# Reading a minibinder's interface with a DUF192 protein

The target, a DUF192 domain-containing protein from Coriobacteriaceae: MSFKYDIPCVATTRSGAEVPLSLRAAKTFRDKAIGYMGARSIAKFCGTVYSRGRSFHTLFMRIPVDVCWIGRFDPSNQSWPVVSLDASVAPWRILFAPRGAVGGIEVAPGTFTESDRPLLIRRLD

The starting design, an 84-residue minibinder: MGELTEEQEEKIEKIIRIRMKELQKEMRKYRKIIKALEEEIEEEEDEEKKEKLEELLERVWDIAKKKAKKALKEIEEEIEKVKQ

Here is the predicted structure of the unmutated complex.
């Protein structure tokens, strides 16, 4: 029983492709750090947004994860700019946000590719 | 009380960096056990033995997750003290 992916979004990639996403929000360091700890899979097109946090880890992951580094939410177009993508980050890693990123969105591995990376992730609600 | 100063953010980032690396080091023994079990499961041809190994793997993950969650809670408490 999967919950609380209650934030419908769409990512627009470099090529203009639109990828639907259902996100859940991680509000605390602990929520972010626990993330998908020990999970055997992440549901297709589902993920977690950390609107504030300059580090990310996969220390307790069983599977890789795509990490979209995001800037501040822009309420004028209801979206996060995507600063960069770390595709299929292997388990047992620690990553730090690139310049310009204030948070991140992690999604199932293979959701994006670096050659056609997401540029913008827009909330639909 | 809601916004962090630059000094507070810097302090929190330092706490996270140091404590997460300490946790990574502490958890290396579980990583080694897990990888060894994953390799043994992949090589095992007897379905019954394979299932028992998978049950053991899950038990090791549960132990590792509990230890990690406890450490993460402690780190969260340190972060909250900086915010005060």
């Amino acid at each position: 029983m999967s919950f609380k992916y209650d934030i419908p979004c769409v990512a627009t990639t470099r090529s203009g492709a639109e990828v639907p996403l259902s996100l859940r929000a991680a509000k605390t360091f602990r929520d972010k750090a626990i993330g998908y700890m020990g999970a055997r899979s992440i549901a297709k097109f589902c993920g977690t947004v950390y609107s504030r946090g300059r580090s990310f880890h996969t220390l307790f992951m069983r599977i890789p994860v795509d990490v979209c580094w995001i800037g501040r939410f822009d309420p004028s177009n209801q979206s996060w700019p995507v600063v960069s993508l770390d595709a299929s980050v292997a388990p047992w890693r620690i990553l730090f946000a690139p310049r310009g990123a204030v948070g991140g969105i992690e999604v199932a591995p293979g959701t994006f590719t670096e050659s056609d990376r997401p540029l913008l992730i827009r909330r639909l609600d | 009380m809601g916004e962090l100063t630059e000094e507070q953010e810097e302090k929190i980032e330092k706490i996270i960096r140091i404590r997460m690396k300490e946790l990574q080091k502490e958890m290396r023994k579980y990583r080694k056990i897990i990888k060894a079990l994953e390799e043994e499961i992949e090589e095992e041809e007897d379905e019954e033995k394979k299932e028992k190994l998978e049950e053991l793997l899950e038990r090791v993950w549960d132990i590792a997750k509990k230890k990690a969650k406890k450490a993460l809670k402690e780190i969260e408490e340190e972060i909250e003290k900086v915010k005060q």

The binder lays two helices across a largely hydrophobic site. Helix 1 meets the target's F29, H57, L59, F60, W92, I94 and F96, while helix 2 covers its F29, A33, I34, M37 and F60. At the edges, binder E9 forms a salt bridge with target R52, binder E58 pairs with target R40 and R62, and binder E76 hydrogen bonds to the backbone of target R30.

All structures and binding changes here come from a model's assessment of the interface, not from measurement. Mutations are always in the binder, and each mutant is compared with its parent, the best design so far.

1. E13->Q/E76->T lowers predicted affinity, and the model cannot place the binder reliably. In the parent, E13 only grazes target R54, while E76 lies against target R30 and hydrogen bonds to its backbone. Removing two negative charges beside arginines may weaken the attraction, though their effects cannot be separated. The starting design remains the parent.

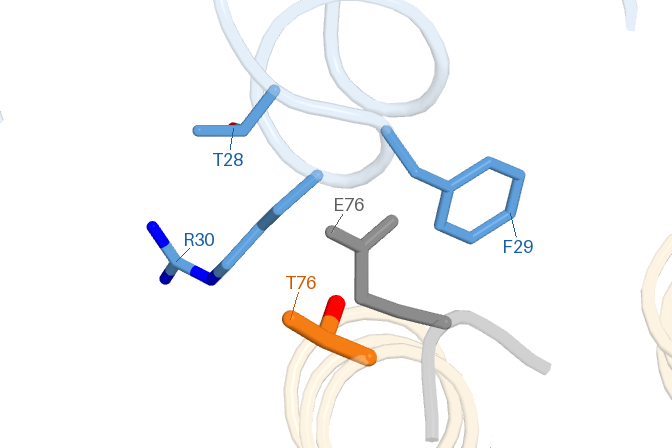
E76->T near target T28, F29 and R30, with the old side chain in gray, the new one in orange and the target's residues in blue. In every panel, a dashed line is a polar contact in that particular model; the text follows the consensus of the predictions, so the two can differ.

2. With R31->K/A64->G/K73->N, predicted affinity increases greatly. K31 rests on target W92 as the arginine did, and G64 brushes target F60. N73 packs against and hydrogen bonds to target R30, which the lysine hardly reached, plausibly replacing repulsion with a polar partnership. Nearby, binder L23 moves from target F60 to L59, and binder Y30 picks up F60. All three mutations are carried forward.

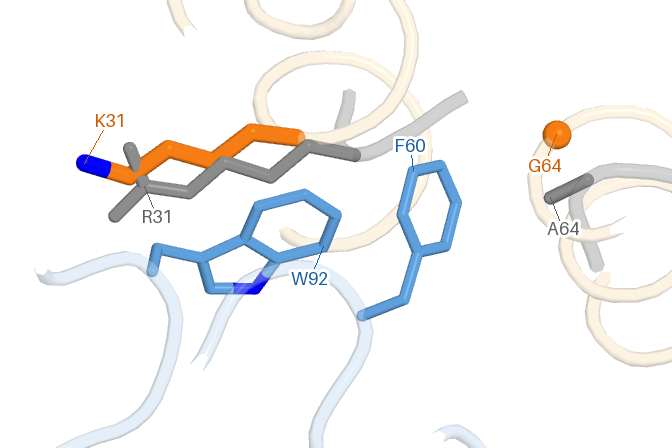
R31->K and A64->G, shown with target F60 and W92.

3. E9->P/K31->Y is far less likely to bind, by the model. Y31 still meets target W92, but P9 gives up the salt bridge to target R52 and may distort helix 1. The binder shifts, and its I16, Q24 and W61 lose their contacts with target F29, L59 and W92, respectively. New contacts at its N-terminus apparently do not compensate.

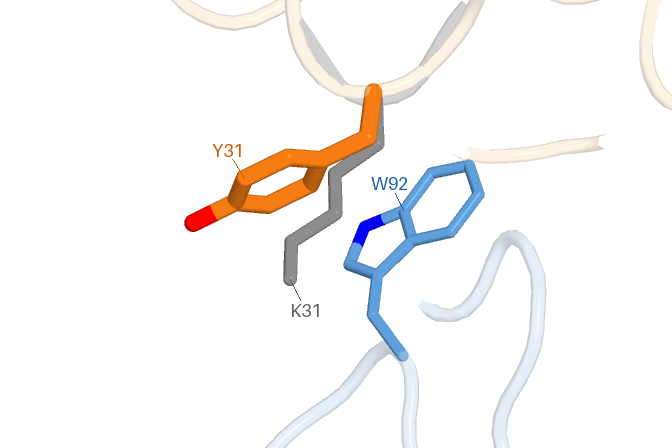
K31->Y beside target W92.

4. For L23->I/K31->P/L72->Q, predicted affinity is much lower, and no dependable pose emerges. Proline probably disrupts helix 1 where it meets target W92, while glutamine puts a polar group where leucine covered target F29, A33 and I34. Either could overshadow the subtler change at position 23, next to target L59.

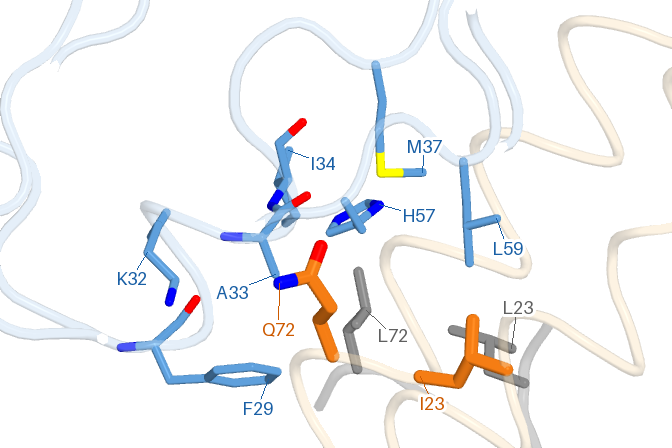
L72->Q and L23->I, laid onto the parent's pose, with target F29, K32, A33, I34, M37, H57 and L59.

5. K31->I/A68->V sharply decreases predicted affinity, again leaving the binding pose uncertain. The parent's K31 lies on target W92 and its A68 on target F60. Both replacements branch close to the backbone, which helices accommodate less readily, and valine may crowd a space that suits alanine.

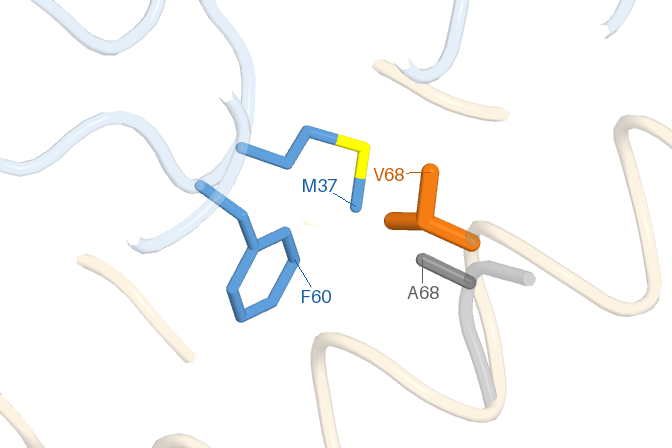
A68->V with target M37 and F60.

6. Predicted affinity is higher for E47->G/K65->M/L72->I. Where K65 reached only target M37, methionine also covers G38 and F60, suggesting that a flexible, uncharged chain suits this greasy patch. I72 keeps leucine's contacts with target F29, A33 and I34 and adds R30. Position 47 stays clear of the target, and binder W61 loses touch with target W92. This mutant becomes the parent.

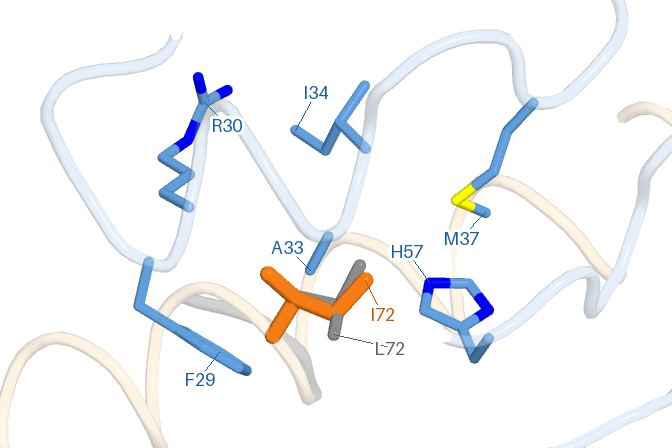
L72->I among target F29, R30, A33, I34, M37 and H57.

7. K21->L/K69->I increases predicted affinity. K21 only skimmed target I94, whereas leucine settles on target F96. I69 keeps the lysine's contact with target I34, although binder I72 lets go of that residue. Both mutations swap a positive charge for a hydrophobic group beside a nonpolar surface, a likely source of the gain. Both are kept in the new parent.

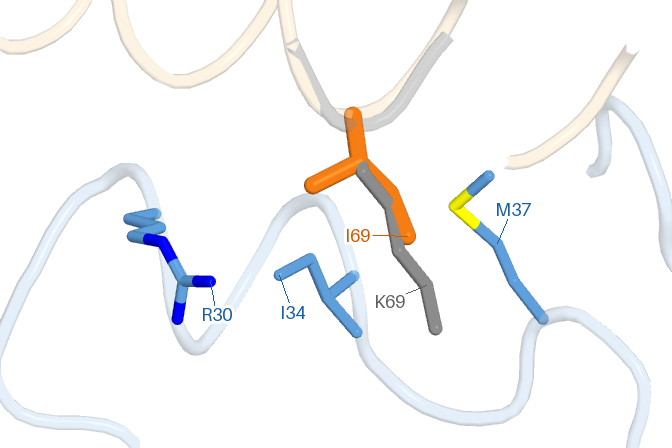
K69->I with target R30, I34 and M37.

8. By the model, R17->E/I75->A is much less likely to bind. Arginine's long chain lay on target F96, and glutamate makes no lasting contact. A75 still touches target F29 but offers less surface, and binder I72 loses that ring too. The mutant thus appears to thin the cover over two aromatic residues at once.

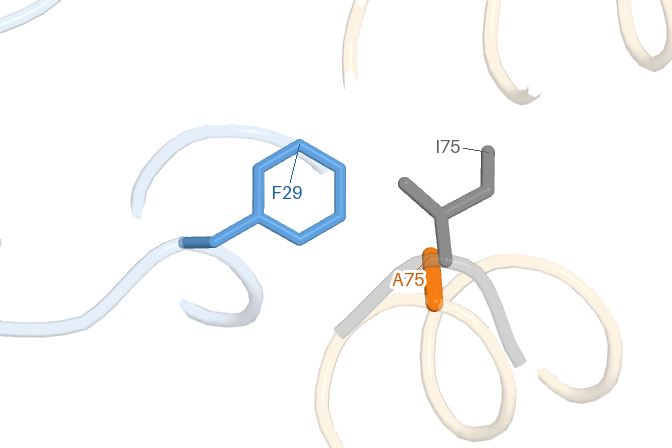
I75->A next to target F29.

9. E13->P/R17->Q/L21->W brings a large decrease in predicted affinity. All three positions disengage, 13 from target R54, and 17 and 21 from target F96. Binder E9 also loses its salt bridge and binder L23 leaves target L59, a spread of effects consistent with proline disturbing helix 1.

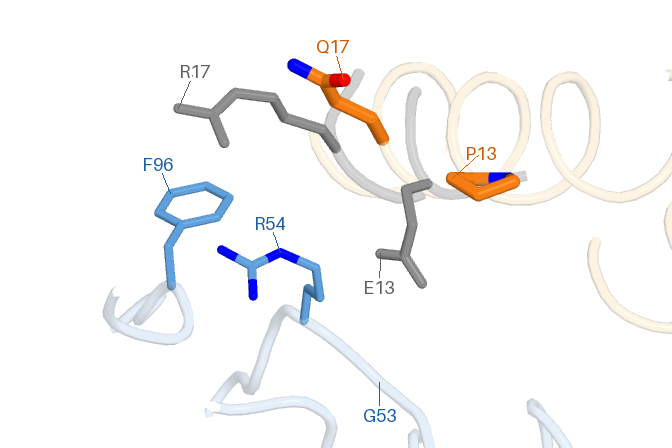
E13->P and R17->Q with target G53, R54 and F96.

10. I16->V/E76->D leaves predicted affinity about the same. Valine still reaches target F29. Aspartate no longer does, but it preserves both the packing against target R30 and the hydrogen bond to its backbone, while binder E13 gains a salt bridge to target R54. Shorter side chains of the same character seem adequate here. The parent stays.

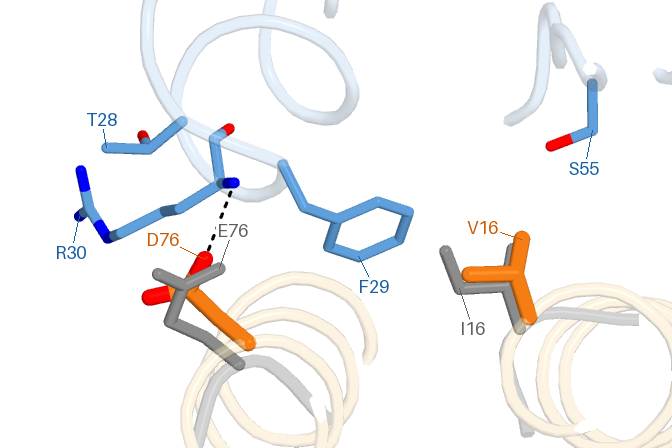
E76->D and I16->V with target T28, F29, R30 and S55.

11. Predicted affinity decreases with L21->A/K31->Q/M65->I. Q31 maintains the contact with target W92, but alanine falls short of target F96, and I65 holds target M37 and F60 while missing G38. Reduced reach at 21 and 65 is a reasonable explanation, though the glutamine may contribute.

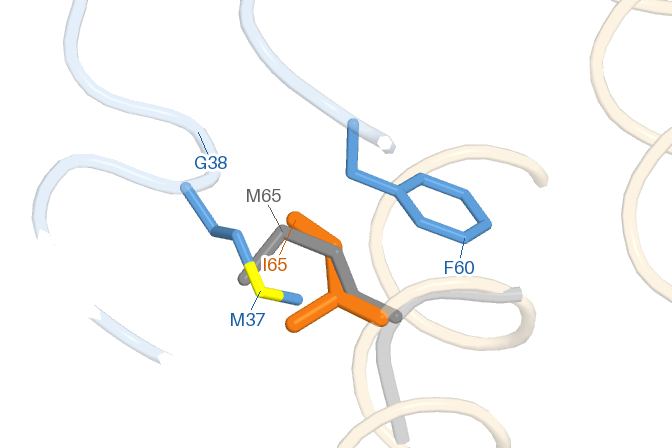
M65->I with target M37, G38 and F60.

12. E13->D/I16->T/L23->M makes little difference to predicted affinity. D13 stays against target R54. T16 keeps target F29 and adds a hydrogen bond to target S55, and M23 extends from target L59 to H57. The extra contacts bring no clear gain, perhaps because the new hydrogen bond only offsets lost hydrophobic surface. None of the mutations is retained.

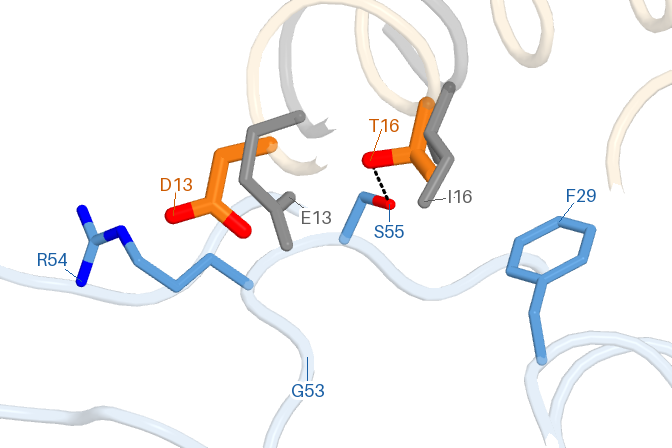
I16->T and E13->D with target F29, G53, R54 and S55.

13. G64->Y/I75->R has far lower predicted affinity. Tyrosine makes fuller contact with target F60 than glycine did, but R75 abandons target F29, and binder L21 and L23 come off target F96 and L59. The bulky ring may prop the binder away from the site, and arginine is probably a poor substitute for isoleucine's compact packing.

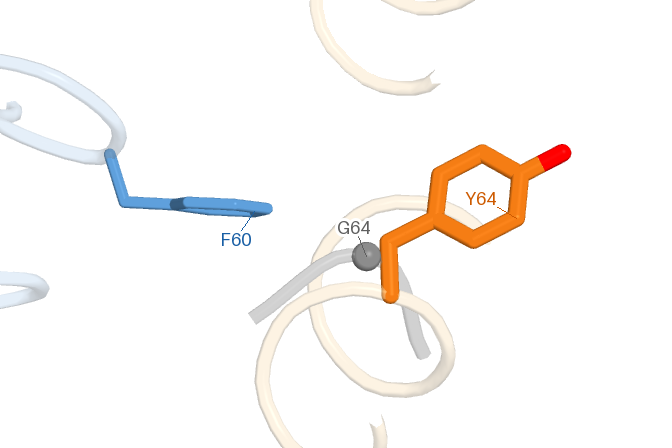
G64->Y beside target F60.

14. For E9->Q/W61->Y/I72->F, predicted affinity is essentially unchanged. Q9 drops the salt bridge to target R52, and Y61 keeps target F60 and R62 but loses target M61. F72 holds target F29 and A33 while trading R30 and M37 for H57. Binder I16, M20 and I75 all leave target F29, so the new ring may be taking over their role. Binder E13 gains a salt bridge to target R54, possibly offsetting the lost one. The parent is kept.

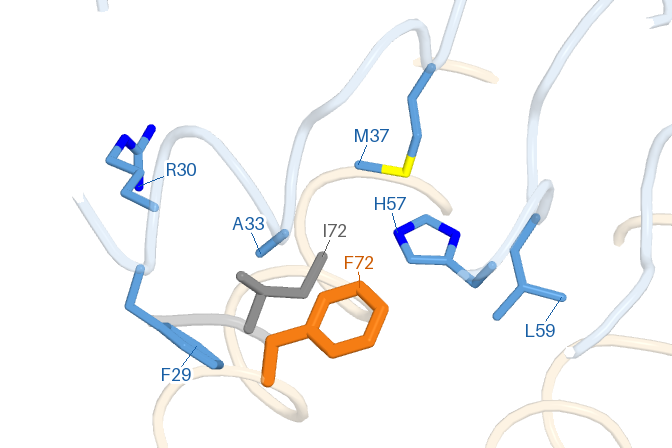
I72->F among target F29, R30, A33, M37, H57 and L59.

15. L57->Y/E76->D neither raises nor lowers predicted affinity appreciably. L57 had no stable contact, and tyrosine only grazes target R62. As in mutant 10, D76 gives up target F29 but retains its backbone hydrogen bond to target R30, suggesting that either acidic residue serves. Neither mutation is adopted.

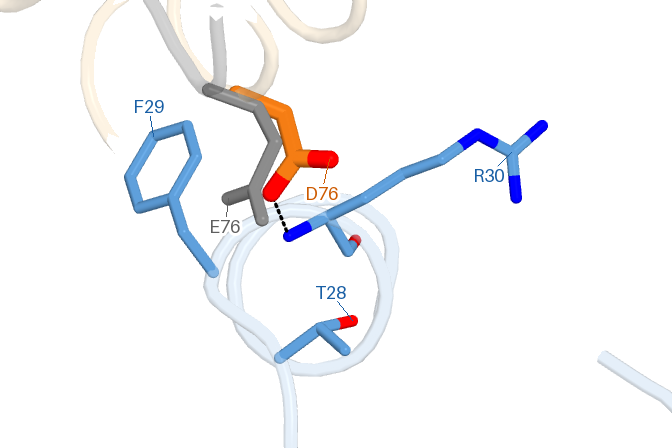
E76->D with target T28, F29 and R30.

16. L21->Y/Y30->M/M65->F is less likely to bind, according to the model. M30 still meets target F60, and F65 matches methionine's contacts with target M37, G38 and F60. Y21, however, misses target F96, and binder E9, E13 and R17 all detach, while binder K31 and K35 make new contacts with target W92. Helix 1 seems to tighten at one end at the expense of the other.

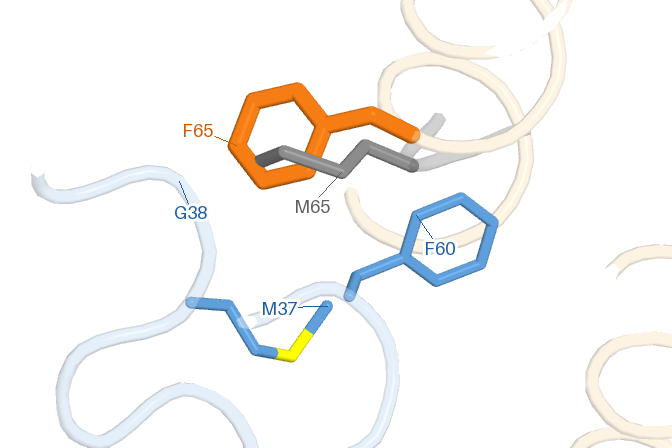
M65->F with target M37, G38 and F60.

The best design is mutant 7, which carries K21->L/R31->K/E47->G/A64->G/K65->M/K69->I/L72->I/K73->N. Its modelled interface is confident, and its predicted affinity is far higher than that of the starting design.

Its sequence: MGELTEEQEEKIEKIIRIRMLELQKEMRKYKKIIKALEEEIEEEEDGEKKEKLEELLERVWDIGMKKAIKAINEIEEEIEKVKQ

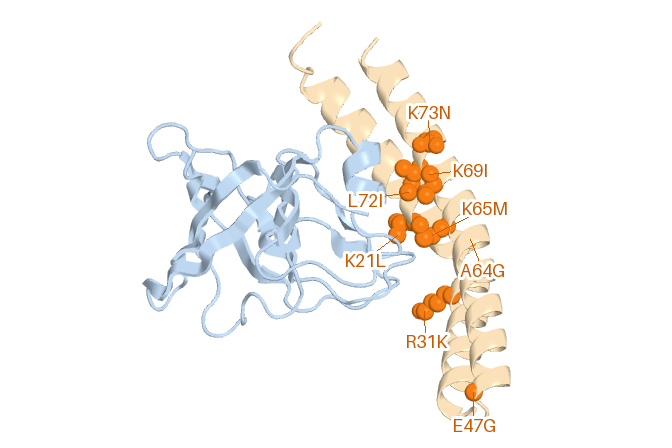
The whole final complex, with the target in pale blue, the binder in pale orange and the side chains that differ from the start as orange spheres.

So what does this target want? Since mutations came in groups, the preferences at single positions are inferences. Above all, the predictions favor hydrophobic cover of the right size. Target F29 is surrounded by binder I16, M20, I72, I75 and I79, with some freedom at 16 and 72. Target F60 is covered by binder M27, Y30, W61, M65 and A68, and small residues appear to fit best at 64 and 68. Methionine is favored at 65 and isoleucine at 69, facing target M37 and I34. Target F96 is best served by binder R17 and L21, as alanine, tyrosine and tryptophan at 21 all lose contact.

Around the rim, the predictions favor partners for the target's arginines: asparagine at 73 and an acidic residue at 76 for R30, acidic residues along helix 1 at 9 and 13 for R52 and R54, and the never-varied E58 for R40 and R62. Lysine at 31, against target W92, appears in every improved design. The predictions argue against proline in helix 1, added bulk at 64 or 68, a polar residue at 72, and a tiny or charged one at 75.